A minibinder for the small subunit of bacterial 3-isopropylmalate dehydratase

Target sequence: MILQGNAVKVGRNIDTDQIIPAQYLTLTDSKELGKHCLEGYEKDFPKLLDDETIIFAEENFGCGSSREHAPFAIKGAGVKAVVAKSFARIFFRNAINLGLTVIESPEAVNDVEKGDKIKINADKGKIYNKTKNKNYDFSPFPKIIKEILMADGVTGYFKERKS

Starting binder: NQFSMRDLLQLLKDFVYNYFEDYAPDKFDEKAAEIIRERLEDFDEVETLDDFEVAFEELQEVFEKADASEEAKEAFEEIKEIVEEFIEEIEQ

In silico complex, binder last:
């Protein structure tokens, strides 16, 4: 499982209201929610997000309410992964269930700068900073979790098992 | 390690909820679906893998007594196999 993108950075304690403001929770389409991803953090932040983006965050990313709209909006923005020092555990679980790759790597968060070109090898537990010519470690996913992420979430996982 | 035993157990519980409520609710007739939904409440109290195994065995016992369709039986076997594989991964 190989992911690539350019780094964008956010701070600590990014809550679900900052990820997806409550006024957008009536939207049901992932891409429509994605247009407002991190709008509660910074009004124009959604313009930085696309299918070539990896978010780097400090501690406790996804704190606050347990709403699935938060990881759903991040996916809808096209974001490849979120790398953080830590995640709120409900967000972490919801992200995996929805097929959003979430990685704990304090080392990477401390060193990666906005705009760095990033490659993630999830099989090796490595994050490569192609801009700085460095790499960082993270704990590889258990097999079942990697299969869920590769299937784009638990529903995709169940569908792929039919064969 | 970014996955504690508690994280894995919660994901296993989410598997069971997502399967019956989101993925395959239409594969169970009204009576079987009501029985399953009632037993799903037992998973709220699950705090250990042993608790999970007891709750899932009880669900299976109640389901086996239900006069379920062949489609419902196949769906139940599918989630049972997935649950067994997940438990094996947790116990490694």
């Amino acid at each position: 499982m190989i992911l690539q993108g350019n780094a964008v950075k956010v701070g600590r304690n990014i809550d679900t209201d900052q990820i997806i403001p409550a006024q957008y929770l009536t939207l049901t389409d992932s891409k429509e929610l994605g247009k407002h991803c991190l709008e509660g953090y910074e009004k124009d932040f959604p313009k930085l997000l696309d299918d070539e983006t990896i978010i780097f965050a400090e501690e406790n990313f996804g704190c606050g309410s347990s709403r699935e709209h938060a990881p759903f909006a991040i996916k809808g923005a096209g974001v490849k992964a979120v790398v953080a020092k830590s995640f709120a555990r409900i967000f972490f679980r919801n992200a995996i269930n929805l097929g959003l790759t979430v990685i704990e790597s304090p080392e990477a968060v401390n060193d990666v700068e906005k705009g760095d070109k990033i490659k993630i090898n999830a099989d090796k537990g490595k994050i490569y900073n192609k801009t700085k010519n460095k790499n960082y470690d993270f704990s590889p996913f258990p097999k079942i979790i990697k299969e869920i992420l590769m299937a784009d979430g638990v529903t995709g996982y169940f569908k792929e098992r039919k064969s | 390690n970014q996955f504690s035993m508690r994280d894995l157990l919660q994901l296993l519980k989410d598997f069971v909820y997502n399967y019956f409520e989101d993925y395959a609710p239409d594969k169970f007739d009204e009576k079987a679906a009501e029985i399953i939904r009632e037993r799903l409440e037992d998973f709220d109290e699950v705090e250990t893998l042993d608790d999970f195994e007891v709750a899932f065995e009880e669900l299976q016992e109640v389901f086996e007594k239900a006069d379920a369709s062949e489609e419902a039986k196949e769906a139940f076997e599918e989630i049972k196999e997935i649950v067994e594989e997940f438990i094996e991964e947790i116990e490694q």

All structures and outcomes described here were computed, and no binding was measured.

Step 1. Our model estimated that I82K, F86T and E89Y together diminished binding relative to the starting design, our first baseline. On binder helix 4, I82 had packed against target F158 and R161. The lysine left both for I144 and a salt bridge with E147, at the price of lying near the like-charged K143. T86 still touched target I144, but Y89 kept only P142, losing I144 and the hydrogen bond to the K143 backbone.

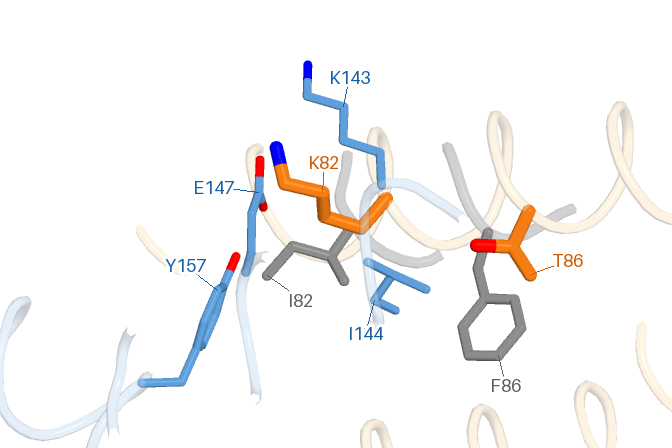
I82K and F86T near target K143, I144, E147 and Y157, with the old binder laid onto the new pose, old side chains gray, new ones orange and target residues blue. The close-ups each come from a single predicted structure, whose polar contacts are dashed; the text goes by what most predictions agree on, which may be fewer bonds.

Step 2. The Q10E, L11F, E78V mutant was predicted to bind about as well as the baseline, which we kept. On helix 1, E10 lay against target R93 as the glutamine had, without forming a salt bridge. F11 retained R93 and I96 and reached I145, while binder L8 lost I145, perhaps an even trade. Position 78 remained peripheral.

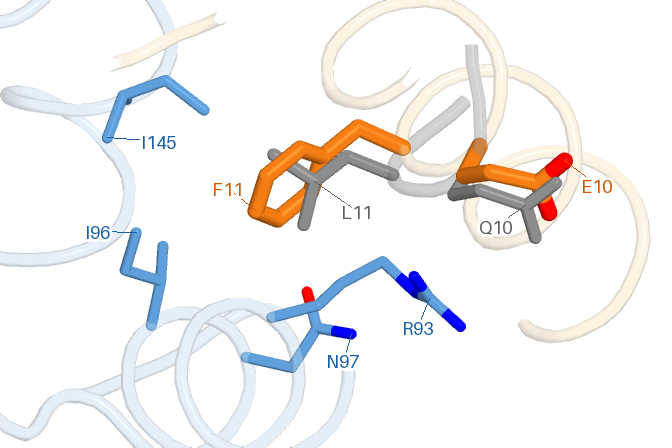
L11F and Q10E with target R93, I96, N97 and I145.

Step 3. When Q2E and E85Q were introduced, predicted binding declined. Q2, in the binder's N-terminal loop, had packed on target F92 and E104 and hydrogen-bonded to R89 and the backbone of E104 and S139; the glutamate merely grazed S139. On helix 4, Q85 reduced a salt bridge with target R161 to a hydrogen bond. Either loss could have mattered.

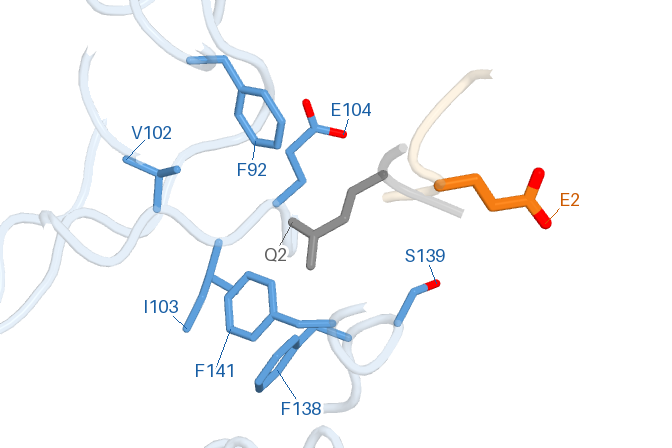
Q2E with target F92, E104, S139 and their neighbors.

Step 4. Our model estimated that F3Y, E85D and E89R sharply diminished binding. Binder F3 had sat among target F92, I96, F141, P142 and I145, a hydrophobic patch likely to suit a hydroxyl poorly, and the tyrosine lost I96. The shorter D85 touched target R161 without a salt bridge. R89 of the binder paired with target E147, but gave up the K143 backbone bond and brought positive charge near K143 and R161.

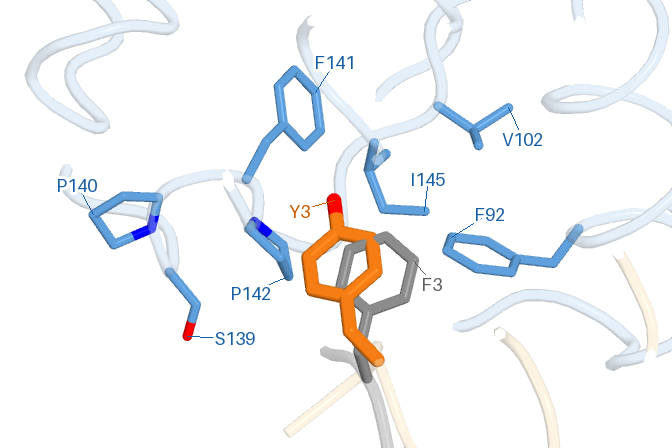
F3Y with target F92, F141, P142, I145 and their neighbors.

Step 5. The L11I, F15Y, I82L mutant was expected to bind less avidly than the baseline. F15, on helix 1, had packed against target I144, I148, V154, Y157 and F158. The tyrosine held only the aromatic residues, possibly because its hydroxyl fitted badly among the aliphatic ones. I11 exchanged target R93 for I145, while L82 kept the isoleucine's partners.

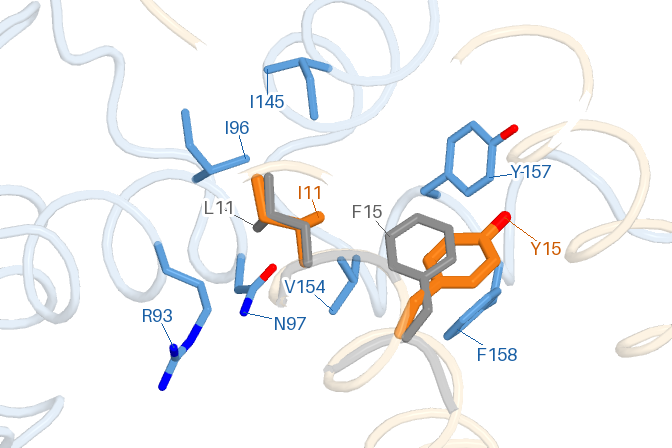
F15Y and L11I with target R93, I96, I145, V154, Y157 and F158.

Step 6. With N1Y, F3Y and E89Y introduced, modelled binding fell steeply. Y1 lost the backbone hydrogen bond to target S139, and Y3 again let go of I96. Y89 preserved the packing on target P142, K143 and I144 but not the bond to the K143 backbone. The tyrosines thus added bulk while giving up polar anchors.

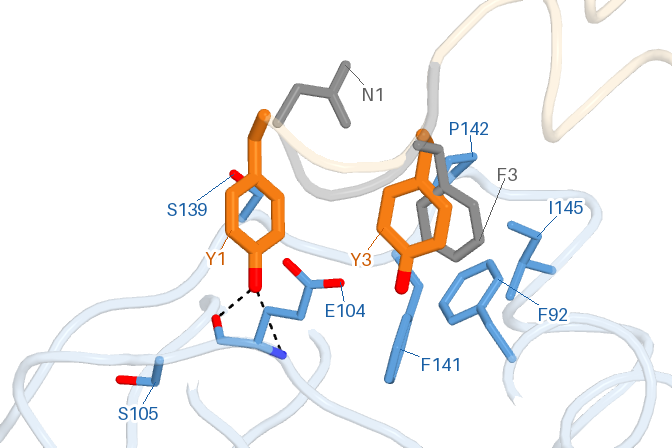
F3Y and N1Y with target F92, E104, S139, F141, P142 and I145.

Step 7. Our model estimated that E81K with F86Q greatly weakened binding. Position 81 had no steady target contact in either form, and Q86 still touched target I144, although an amide is a poorer partner for isoleucine than a phenyl ring. Farther away, binder N1, L8 and D14 lost interactions, including the D14 salt bridge to target R93. The local contacts alone did not explain so large a drop.

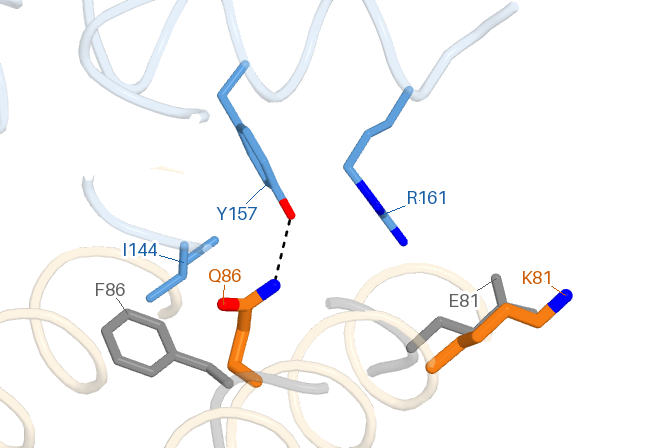
F86Q and E81K with target I144, Y157 and R161.

Step 8. The Y23W, E85Y, F86E mutant was predicted to bind far less avidly, and could not be placed reliably on the target. In the baseline, Y23 on helix 1 lay against target F158 and K159, E85 paired with R161, and F86 covered I144. Removing that ion pair and putting a charge beside I144 were plausible liabilities, but there were no trustworthy new contacts to check.

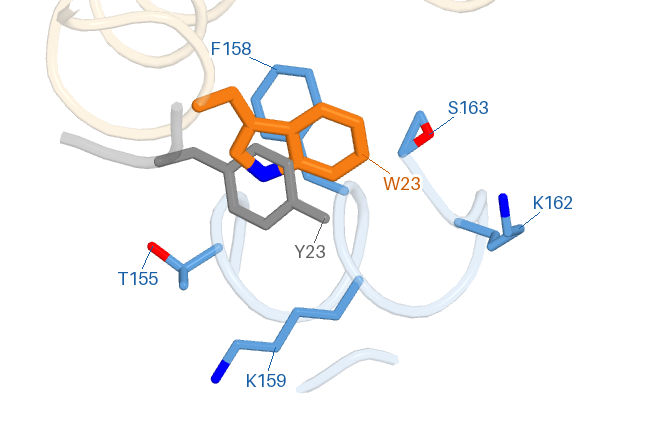
Y23W with target T155, F158, K159, K162 and S163.

Step 9. When Q2K, N18R and E78Q were introduced, predicted binding held steady, and the baseline stayed. K2 lost the glutamine's hydrogen bonds and packing. On helix 1, N18 had touched only target V154, whereas the longer arginine also reached N97 and formed a salt bridge with E68. Q78 bonded to the backbone of target F158. These gains may have offset the loss in the loop.

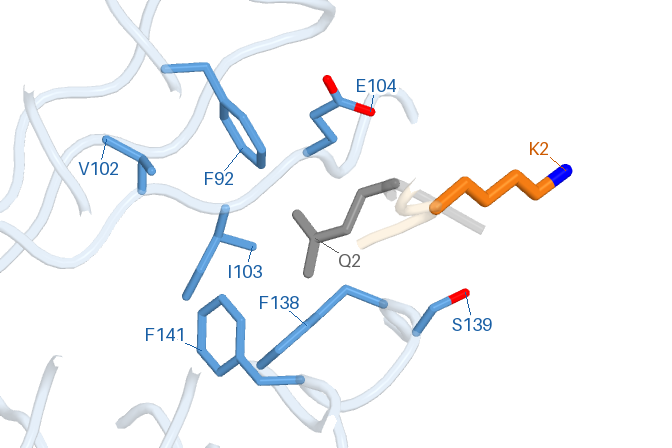
Q2K with target F92, E104, S139 and their neighbors.

Step 10. Our model estimated that L11E, E81M and E89D strongly diminished binding. L11 had packed on target R93 and I96, while the glutamate only skimmed a largely hydrophobic surface, where a carboxylate would be costly to bury. D89 lost target P142 but hydrogen-bonded to the backbone of K143 and I144, and M81 made no steady contact. Position 11 was the likeliest cause, though it was not tested alone.

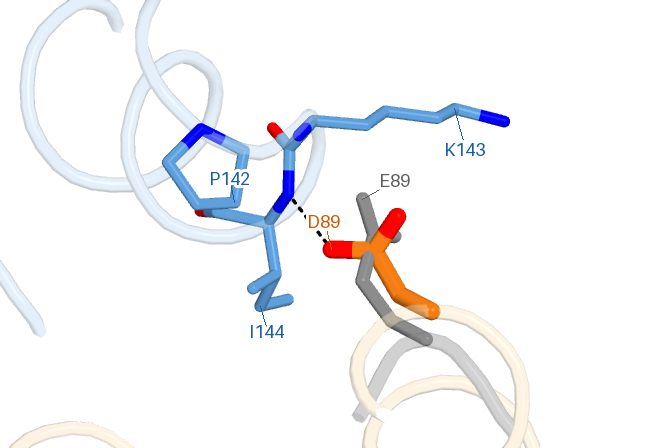
E89D with target P142, K143 and I144.

Step 11. The F3H, E89L mutant was expected to bind much less avidly than the baseline. The smaller, more polar H3 lost target F92 and I96, and binder N1 and Q2 each lost a backbone hydrogen bond. L89, with no side-chain acceptor for the target K143 backbone, retained only I144. Both substitutions loosened the hold around target P142.

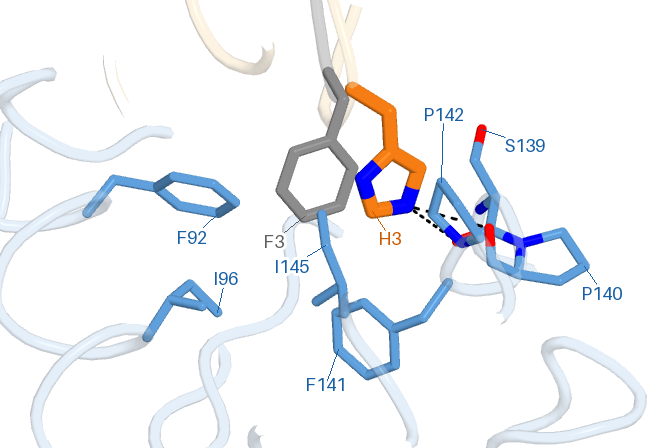
F3H with target F92, I96, F141, P142 and I145.

Step 12. When D7V and Q10E were introduced, predicted binding improved, and this design became the baseline. On helix 1, V7 traded the aspartate's salt bridge with target R89 for packing on F92, while E10 now formed a salt bridge with R93. Binder N1 and Q2 shed some hydrogen bonds, though Q2 gained target I103. Q10E had brought no net gain in step 2, so the nonpolar contact at position 7, or the pairing of the two substitutions, probably mattered.

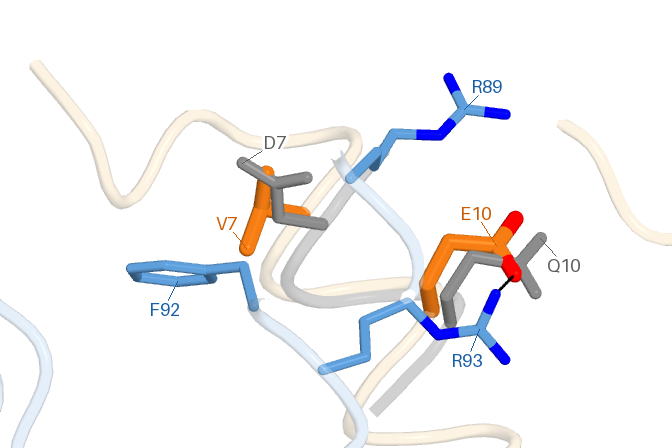
Q10E and D7V with target R89, F92 and R93.

Step 13. Our model estimated that F3T, L8Y and E89D diminished binding against this new baseline. T3 lost all steady contact with the hydrophobic patch, and neighboring Q2 came away from target F92, I103 and E104. Y8 added target P142 to the leucine's I145, evidently too little to compensate. D89 kept the glutamate's packing and its backbone bond, in this baseline to target I144, pointing toward the N-terminal changes as the cause.

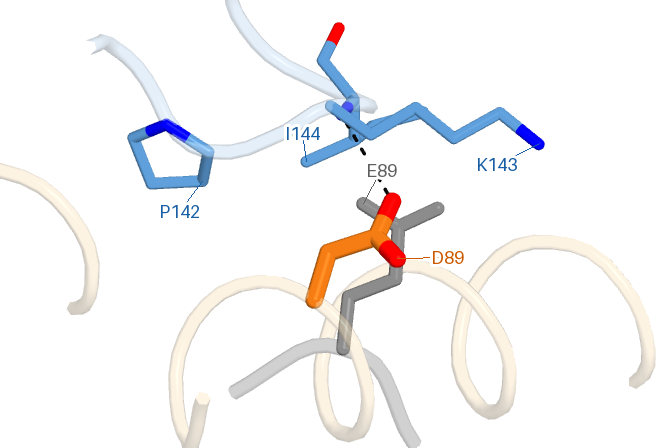
E89D with target P142, K143 and I144.

Step 14. The N18Y, E41K mutant was predicted to bind much as the baseline did, and was not adopted. Y18 kept target V154, added N97 and hydrogen-bonded to E68, recalling the arginine in step 9. Position 41, on helix 2, stayed clear of the interface. Why the extra contacts brought no benefit was unclear.

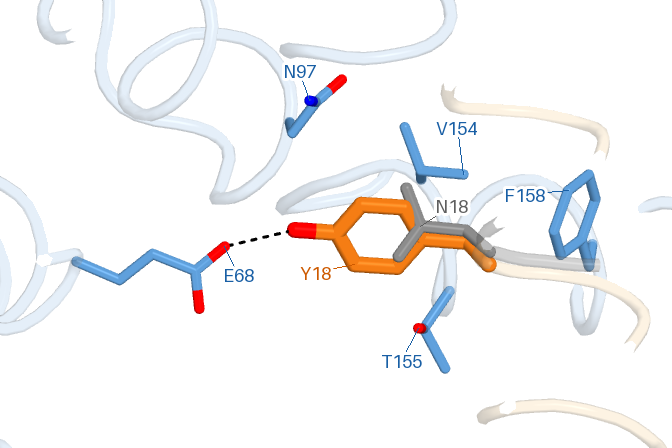
N18Y with target E68, N97, V154, T155 and F158.

Step 15. With E10L, F15Y and E81Q introduced, modelled binding dropped sharply and no dependable pose emerged. Leucine could not keep the E10 salt bridge to target R93, and tyrosine at 15 had already accompanied a decline in step 5. E81 had only brushed target R161. Without a pose, the damage could not be apportioned.

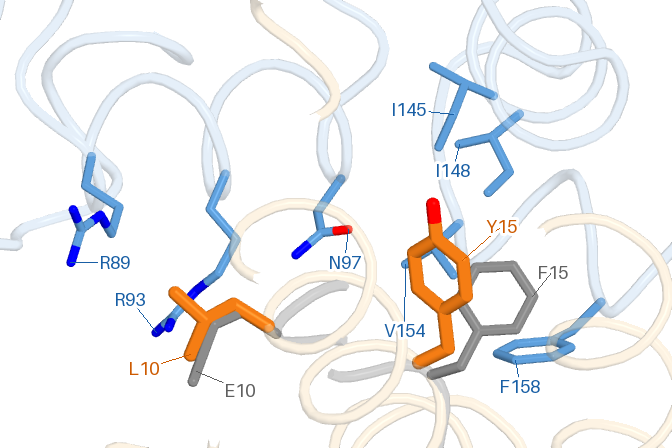
F15Y and E10L with target R89, R93, N97, I148, V154 and F158.

Step 16. Our model estimated that F15A, N18Y and R39K boosted binding, and all three were carried forward. Surprisingly, A15 surrendered the phenylalanine's broad packing and only grazed target V154 and F158. Y18 bonded to target E68 and packed on N97 and V154 as in step 14, but now also on F158, while binder E85 gained a hydrogen bond to target Y157. K39, on helix 2, made no steady contact. Trimming position 15 may have let Y18 and helix 4 settle better, though no variant isolated this.

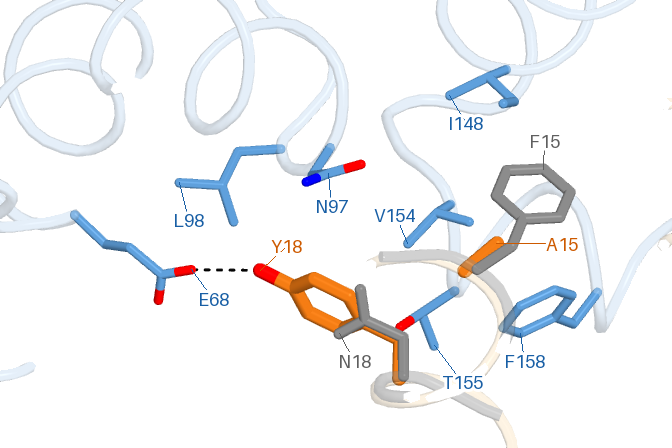
N18Y and F15A with target E68, N97, I148, V154 and F158.

Step 17. The A32I, A33R, E78V mutant was expected to bind about as avidly as the baseline, which was retained. Positions 32 and 33, on helix 2, had no steady target contact before or after. V78 lost the glutamate's packing on target K162 and just brushed R161, suggesting that this edge of the interface contributed little.

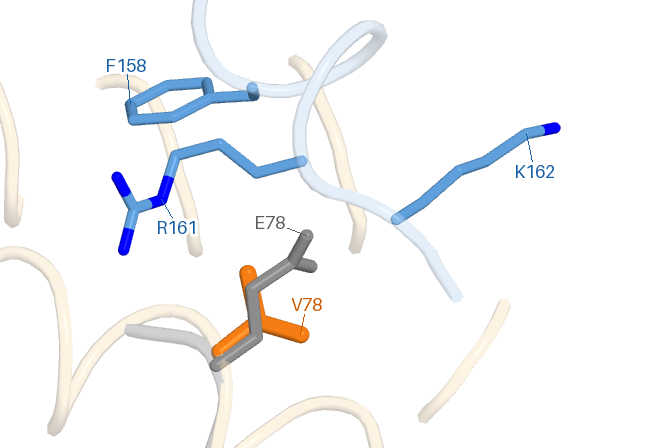
E78V with target F158, R161 and K162.

The best design was that of step 16, carrying D7V, Q10E, F15A, N18Y and R39K. It had a confidently modelled interface and was predicted to bind far better than the start.

Final binder: NQFSMRVLLELLKDAVYYYFEDYAPDKFDEKAAEIIREKLEDFDEVETLDDFEVAFEELQEVFEKADASEEAKEAFEEIKEIVEEFIEEIEQ

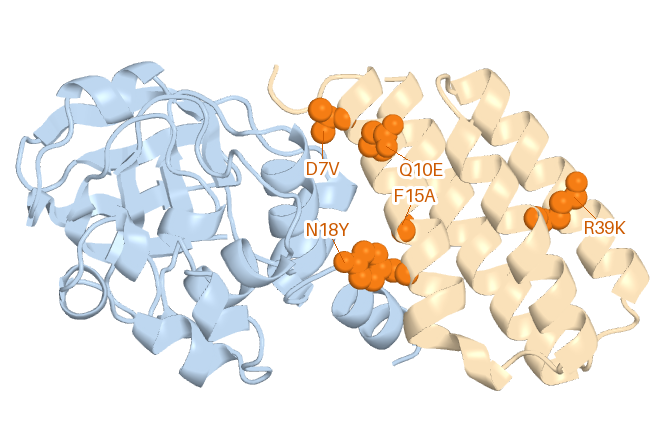
The final complex, with the target pale blue, the binder pale orange and side chains that differ from the start as orange spheres.

The predictions favored a nonpolar center with polar partners around it, although substitutions always came in groups, so each preference is an inference. Target F92, I96, F141, P142 and I145 were best served by phenylalanine at binder position 3, supported by valine at 7 and hydrophobic residues at 8 and 11. Target R93 suited acids at binder positions 10 and 14. Around target V154 and F158, the favored pairing was a small residue at 15 with a tyrosine at 18 reaching E68, while binder Y19, Y23 and I82 also packed on F158. On helix 4, the predictions favored phenylalanine at 86 against target I144, glutamate at 85 for R161, and an acid at 89 to accept a backbone hydrogen bond near K143.

They argued against polar replacements at binder positions 3 and 86, a charge at 11, tyrosine at 15, and removal of the acids at 85 and 89. Position 78 and the helix 2 sites tested appeared tolerant.